Student: I have a nanobody and its target, a YqeY-like protein.

Target: MIYMNLKEQLMADFKQALKDRDETAKNTISLARAAVKQYEVDHREELDDAGIQTLLQKQVKMRNDALSDFEKAGRQDLIDAYKSEIAILKKYLPEQLSTEKIAEIVRETAASMGIEGGKENMGKLMGAVMGKTKGLADGNEVRKQVMAFLG

Starting nanobody: QVQLQESGGGLVQAGGSLRLSCATSTHISNIYLLAWFRQAPGKEREFVAVLRMSTGRTDYANSVKNRFTISRDNAKNTVYLQMNSLKPEDTAVYYCAAILPEALIRLTGKPYNWGQGTQVTVSS

Predicted complex (target, then binder):
């Protein structure tokens, strides 16, 4: 059995994307690898898999933040293109929580805090749920589910 | 920091044409994508057109499709917005905005670098 760490997987997948002429994967993986390298230079350290995953989550976050401008403009096709890049990056991340699972965590967390609803509880509930979903969910989706719960 | 400078705005009669320019302080091939947005008084900023540098793909808001064309001149480090068949509702300040690879590499918050804007006024 051959084991590769994430840095090696990123390089192998980059080479495969070049071979396949997959421009989206090539560019996405290239930017991810550049972010890892820049971090290691700036901090004079080598990242392990967990550190690489943290940077990849930030890469996902940056794309999600950019999507908000296109959502306001109603550009679903640009949103779909960015979702393809996000899907490529998520290959290297732990399985993300489904919308249904996030909603379940919101309900369970609210119950443990005695919160039944009300917008005044947004800060408390959001903070607690973000802590429980760290690394496993998009902050925008968590916010949507918290807002839906509080009414 | 990369500087974006819009030019080419002005006053034009309905049905006329203008070409806006967005000059960049970096080689245009170093830009991930460049978009034009506009903002009319009292309205939110809205998307107009976008060019993805690596693929050359262009996309347009429905309100300007077939009237506006985004293009580039690599030698001049400039992206253009050719605006034809202008209407009074096209009156706005037009901004260019760019996403640079550095935003995705350094992960520094908002992805866009914005220009200062250029006024376009279309008289009836």
């Amino acid at each position: 059995m051959i084991y590769m760490n994430l840095k090696e997987q990123l390089m192998a997948d980059f080479k495969q994307a070049l071979k396949d002429r997959d421009e989206t994967a090539k560019n996405t993986i290239s930017l991810a690898r550049a972010a890892v390298k820049q971090y290691e230079v700036d901090h004079r350290e080598e990242l392990d898999d967990a550190g690489i995953q943290t940077l990849l989550q930030k890469q996902v976050k940056m794309r999600n933040d950019a999507l908000s401008d296109f959502e306001k403009a109603g550009r679903q096709d640009l949103i779909d293109a960015y979702k393809s890049e996000i899907a490529i990056l998520k290959k290297y991340l732990p399985e993300q929580l489904s919308t249904e699972k996030i909603a379940e965590i919101v309900r369970e967390t609210a119950a443990s805090m005695g919160i039944e609803g009300g917008k005044e509880n947004m800060g408390k509930l959001m903070g607690a749920v973000m802590g429980k979903t760290k690394g496993l969910a998009d902050g925008n989706e968590v916010r949507k589910q918290v807002m839906a719960f509080l009414g | 920091q990369v500087q974006l400078q819009e030019s080419g705005g002005g006053l034009v009669q309905a049905g006329g044409s203008l070409r806006l320019s967005c000059a960049t302080s970096t080689h245009i091939s170093n830009i991930y994508l460049l978009a034009w947005f506009r903002q009319a008084p009292g309205k939110e900023r809205e998307f107009v057109a976008v060019l993805r540098m690596s693929t050359g793909r262009t996309d347009y808001a429905n309100s300007v499709k077939n009237r506006f064309t985004i293009s580039r001149d690599n030698a001049k480090n400039t992206v253009y917005l050719q605006m034809n068949s202008l209407k009074p509702e096209d009156t706005a300040v037009y901004y260019c905005a760019a996403i640079l690879p550095e935003a995705l590499i350094r992960l520094t918050g908002k992805p866009y670098n914005w220009g200062q804007g250029t006024q376009v006024t279309v008289s009836s």

How does it sit?

Tutor: Numbering each chain sequentially, CDR3 residues Leu104, Ile105 and Leu107 rest against target helices around Leu31, Gln38, Gln59 and Met62. Nanobody Tyr32 hydrogen-bonds to target Glu85, while Arg52, Asp59 and Arg106 form salt bridges with target Glu85, Arg75 and Asp42, respectively. Every structure and binding outcome here is predicted from a model, not measured.

Student: What happens if the nanobody changes threonine 55 to tyrosine, aspartate 59 to tyrosine and leucine 104 to methionine?

Tutor: Computed binding holds about level. Tyr55 reaches target Glu23 and Thr24, Tyr59 trades its salt bridge for packing on Asp77 and Leu78, and Met104 adds target Arg63 to leucine's contacts. Gains and losses may cancel. The start remains the incumbent, our best design so far.

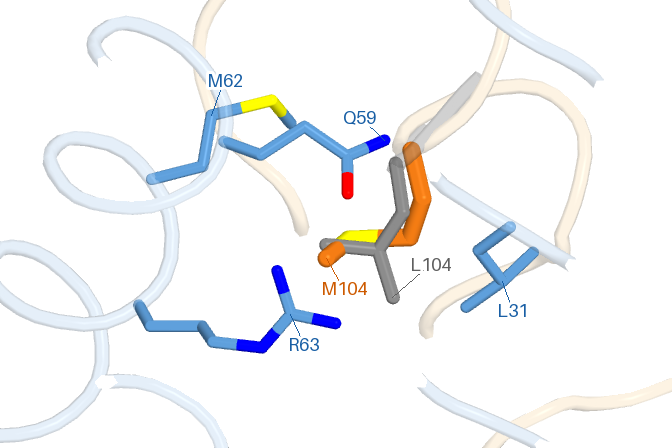
Leucine 104 to methionine near target Leu31, Gln59, Met62 and Arg63, with the old side chain gray, the new orange and the target blue. Each close-up shows one of several predicted models, with close polar atoms joined by dashes; a bond that most other predictions lack is treated as absent in the text.

Student: What about arginine 52 to leucine?

Tutor: Computed binding goes up, making this mutant the incumbent. The CDR2 salt bridge with target Glu85 disappears, and leucine only grazes that residue. Contacts alone don't explain the gain; perhaps a compact, nonpolar side chain better suits nearby target Leu78 and Tyr82.

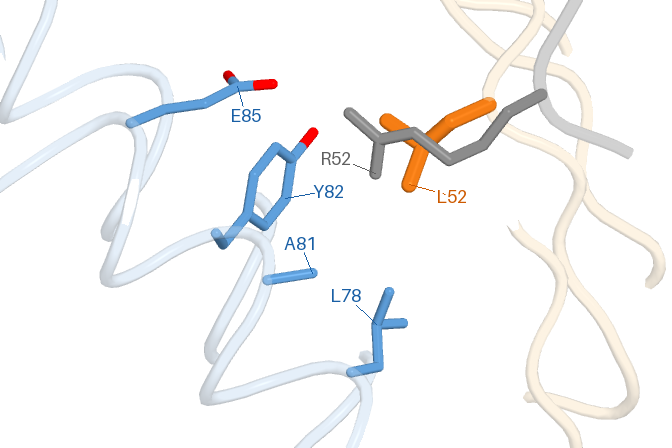
Arginine 52 to leucine beside target Leu78, Tyr82 and Glu85.

Student: And valine 50 to isoleucine, isoleucine 99 to tyrosine and isoleucine 105 to tryptophan?

Tutor: Computed binding goes down sharply, with no reliable pose. In the incumbent, Val50 contacts target Phe70 and Leu78, Ile99 skims Ala66 and Tyr82, and Ile105 fits against Leu31, Ala34 and Gln38. All three replacements add bulk, so crowding is plausible, though none can be singled out.

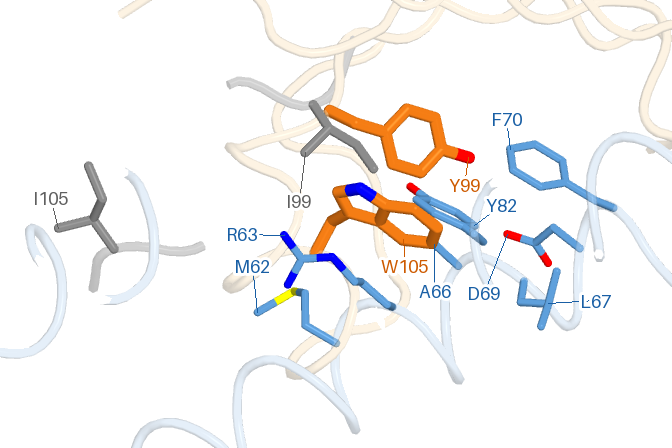
Isoleucine 105 to tryptophan and isoleucine 99 to tyrosine, overlaid on the earlier pose, with target Met62, Ala66, Phe70 and Tyr82.

Student: How about proline 101 to leucine with leucine 104 to phenylalanine?

Tutor: Up goes computed binding, and both replacements enter the incumbent. Leu101 leans on target Leu31, which proline hardly reached. Phe104 keeps the backbone hydrogen bond to target Gln59 and extends its packing from Met62 to Leu31, Gln59 and Arg63. Burying more nonpolar surface probably helps, but the credit cannot be divided.

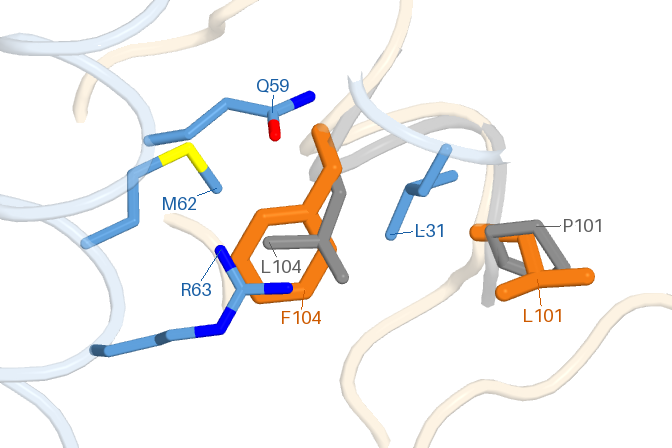
Leucine 104 to phenylalanine and proline 101 to leucine against target Leu31, Gln59, Met62 and Arg63.

Student: Suppose we take leucine 33 to tryptophan, isoleucine 105 to aspartate and leucine 107 to tyrosine?

Tutor: Computed binding goes down steeply, and the placement becomes uncertain. Leu33 normally meets target Phe70, and Leu107 meets Leu55, Lys58 and Gln59. Rings may not fit there, while Asp105 would bring a charge against target Leu31. Any of these could be responsible.

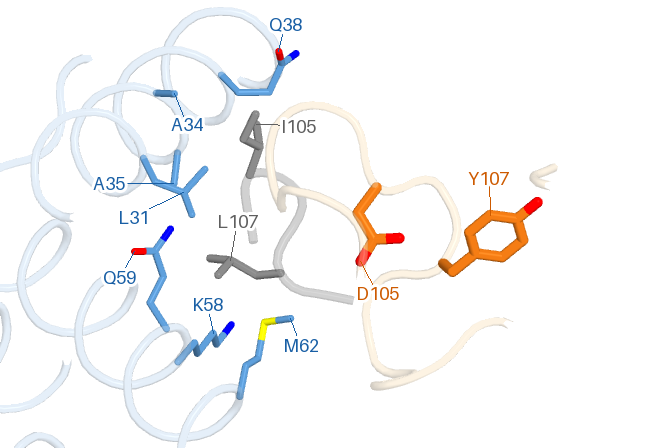
Isoleucine 105 to aspartate and leucine 107 to tyrosine, overlaid on the earlier pose, near target Leu31, Gln38 and Lys58.

Student: What of leucine 52 to proline plus alanine 103 to glutamate?

Tutor: This mutant's computed binding goes far down, leaving no trustworthy pose. The incumbent's Leu52 now rests on target Leu78, and Ala103 brushes Met62. Proline might distort CDR2, or glutamate might be costly beside that nonpolar methionine.

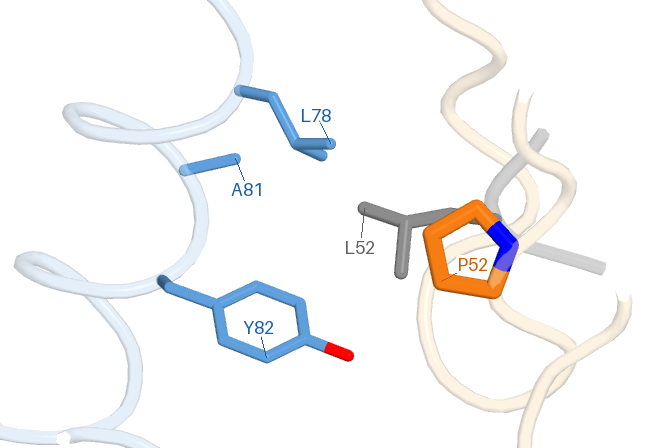
Leucine 52 to proline beside target Leu78, Ala81 and Tyr82.

Student: And phenylalanine 104 to asparagine?

Tutor: That alone sends computed binding a long way down, with no convincing pose. The ring covers target Leu31, Gln59, Met62 and Arg63; small, polar asparagine presumably cannot replace that surface, even though a backbone hydrogen bond needs no particular side chain.

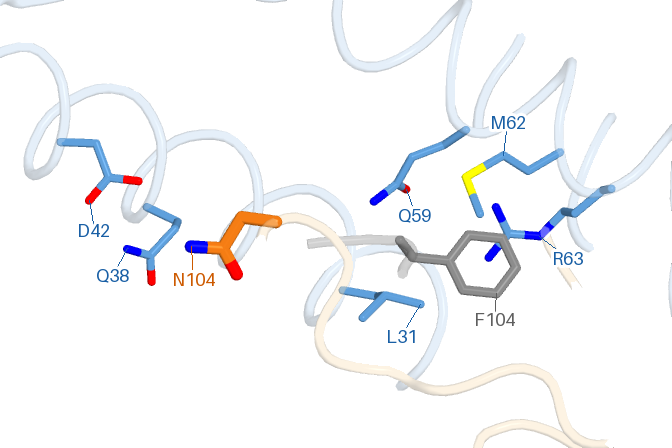
Phenylalanine 104 to asparagine, overlaid on the earlier pose, near target Leu31, Gln59, Met62 and Arg63.

Student: What does tyrosine 32 to lysine do?

Tutor: Computed binding goes down heavily, and no dependable pose emerges. This CDR1 tyrosine lies against target Tyr82 and Glu85, hydrogen-bonding to the latter. Lysine could in principle pair with glutamate, but a positive charge seems a poor substitute for the ring and hydroxyl.

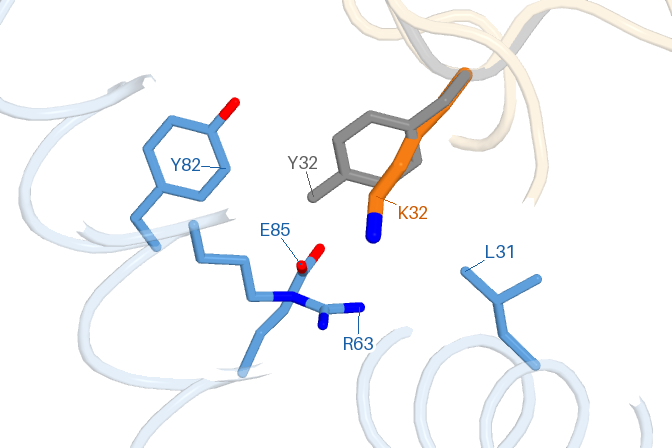
Tyrosine 32 to lysine, overlaid on the earlier pose, among target Arg63, Tyr82 and Glu85.

Student: How do leucine 52 to aspartate, threonine 58 to isoleucine and threonine 108 to glutamate fare?

Tutor: Computed binding goes down. Asp52 gives up target Leu78 and sits near the like charge of Glu85, which also loses its hydrogen bond from nanobody Tyr32. Position 58 still makes no lasting contact, and 108 still only skims target Met62. Repulsion at 52 is a likely cause, though it isn't isolated.

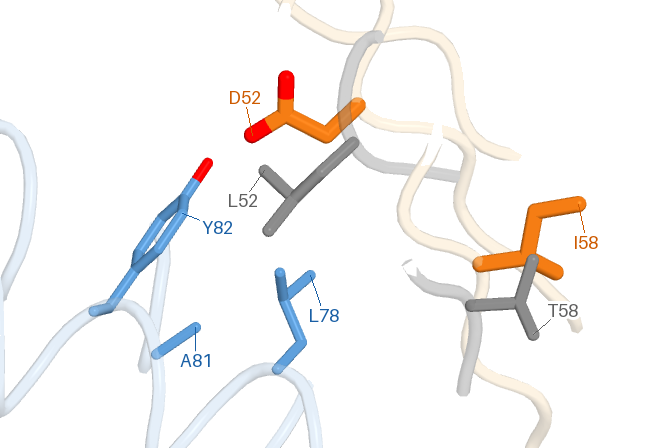
Leucine 52 to aspartate and threonine 58 to isoleucine, with target Leu78, Ala81 and Tyr82.

Student: What about isoleucine 105 to asparagine?

Tutor: By itself it drives computed binding sharply down, and the pose is unresolved. Asparagine is similar in size but polar, suggesting that the patch formed by target Leu31, Ala34 and Gln38 needs a hydrophobic partner.

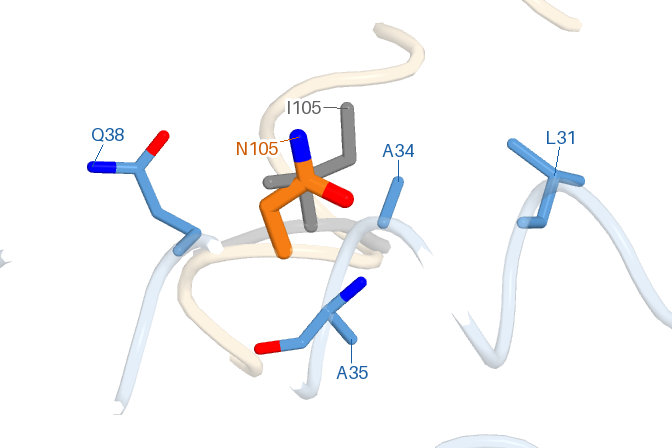
Isoleucine 105 to asparagine beside target Leu31, Ala34 and Gln38.

Student: And isoleucine 105 to phenylalanine, leucine 107 to isoleucine and tyrosine 112 to proline?

Tutor: Computed binding goes down by a wide margin, without a credible pose. Positions 105 and 107 stay hydrophobic, so their shapes may matter. But proline, replacing a tyrosine that lightly touches target Ala66, Asp69 and Phe70, could instead disturb the base of CDR3.

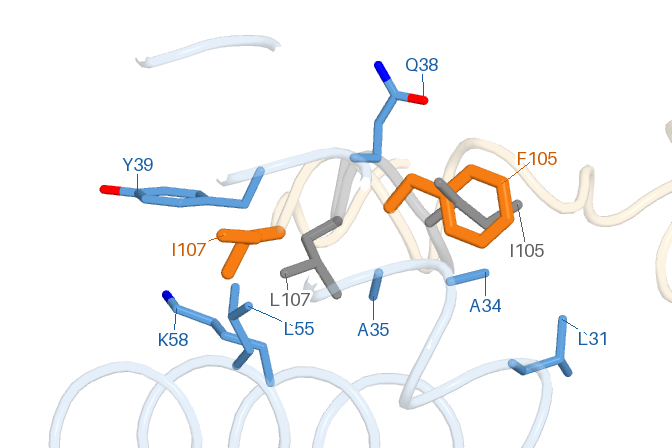
Isoleucine 105 to phenylalanine and leucine 107 to isoleucine near target Leu31, Gln38, Leu55 and Lys58.

Student: What comes of serine 54 to glutamine, threonine 55 to tyrosine and threonine 108 to serine?

Tutor: Computed binding goes up, and the incumbent takes all three. Positions 54 and 108 keep their contacts. Where Thr55 scarcely reached target Asn27, tyrosine spans Glu23, Thr24, Ala81 and Glu85, hydrogen-bonding to Glu85. Nanobody Tyr112 also gains a hydrogen bond to target Asp69. Tyr55 looks important, but it brought no net gain in the first mutant, where it had different companions and no bond to Glu85.

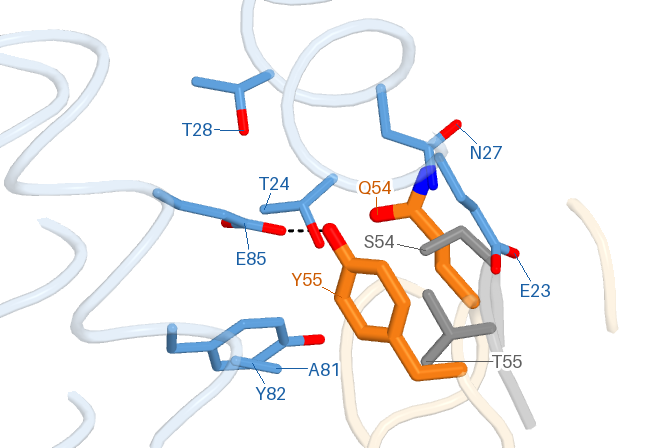
Threonine 55 to tyrosine and serine 54 to glutamine among target Glu23, Thr24, Asn27 and Glu85.

Student: How about tyrosine 32 to glutamate, leucine 33 to isoleucine and tyrosine 55 to methionine?

Tutor: For that mutant, computed binding goes down greatly. Glu32 hydrogen-bonds to target Tyr82, but loses tyrosine's bonds to Arg63 and Glu85 and puts a like charge near the latter. Ile33 loses target Phe70, and Met55 retains only packing on Glu85. These losses probably add up.

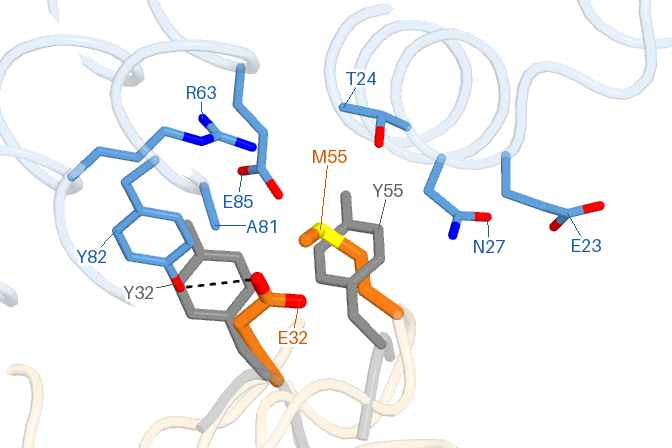
Tyrosine 55 to methionine and tyrosine 32 to glutamate around target Glu23, Arg63, Tyr82 and Glu85.

Student: And phenylalanine 104 to methionine?

Tutor: Computed binding is essentially unchanged, so phenylalanine stays. Methionine covers the same target Leu31, Met62 and Arg63 and keeps the backbone bond to Gln59. The site apparently needs hydrophobic bulk, aromatic or not.

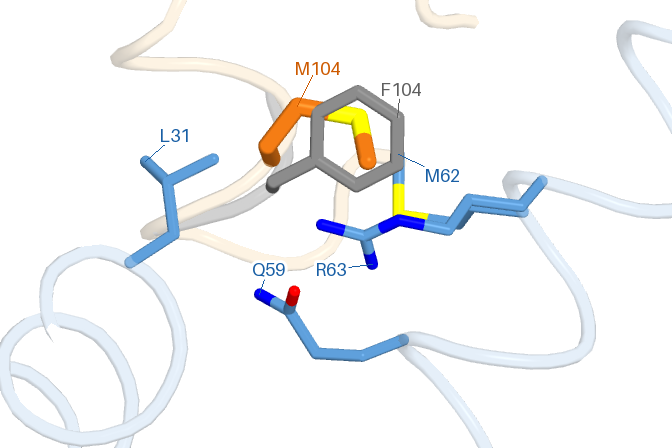
Phenylalanine 104 to methionine against target Leu31, Gln59, Met62 and Arg63.

Student: What about tyrosine 32 to methionine, aspartate 59 to alanine and arginine 106 to glutamate?

Tutor: Computed binding goes down markedly. Met32 keeps target Tyr82 but loses both hydrogen bonds, while Glu106 gives up target Gln38 and the salt bridge with Asp42. Ala59 gains packing on target Arg75 and Leu78, apparently too little to compensate.

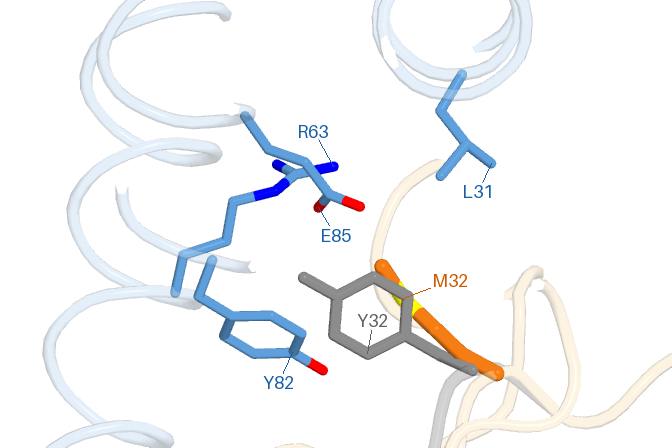
Tyrosine 32 to methionine near target Arg63, Tyr82 and Glu85.

Student: Which design is best overall?

Tutor: The incumbent carrying Leu52, Gln54, Tyr55, Leu101, Phe104 and Ser108. Its computed binding is far above the start's, though the modelled interface is only moderately certain.

Final nanobody: QVQLQESGGGLVQAGGSLRLSCATSTHISNIYLLAWFRQAPGKEREFVAVLLMQYGRTDYANSVKNRFTISRDNAKNTVYLQMNSLKPEDTAVYYCAAILLEAFIRLSGKPYNWGQGTQVTVSS

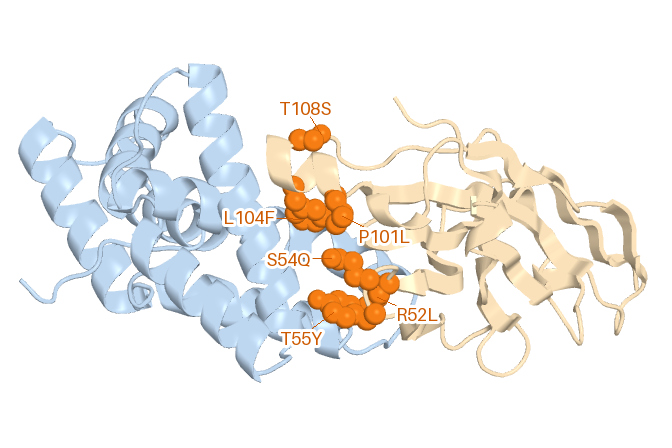
The final complex, with the target pale blue, the nanobody pale orange and the changed side chains as orange spheres.

Student: So what does this target want?

Tutor: The predictions favor a hydrophobic CDR3 against target Leu31 and Met62: phenylalanine or methionine at nanobody position 104 and isoleucine at 105, probably supported by Leu101 and Leu107. Around target Tyr82 and Glu85, they favor tyrosine at 32, leucine over arginine at 52 and, less certainly, tyrosine at 55. Arg106 seems worth keeping opposite target Asp42. Avoid asparagine at 104 or 105 and lysine at 32. On the weaker evidence of combined replacements, also avoid large rings at 105 and acidic side chains near target Glu85 or Asp42.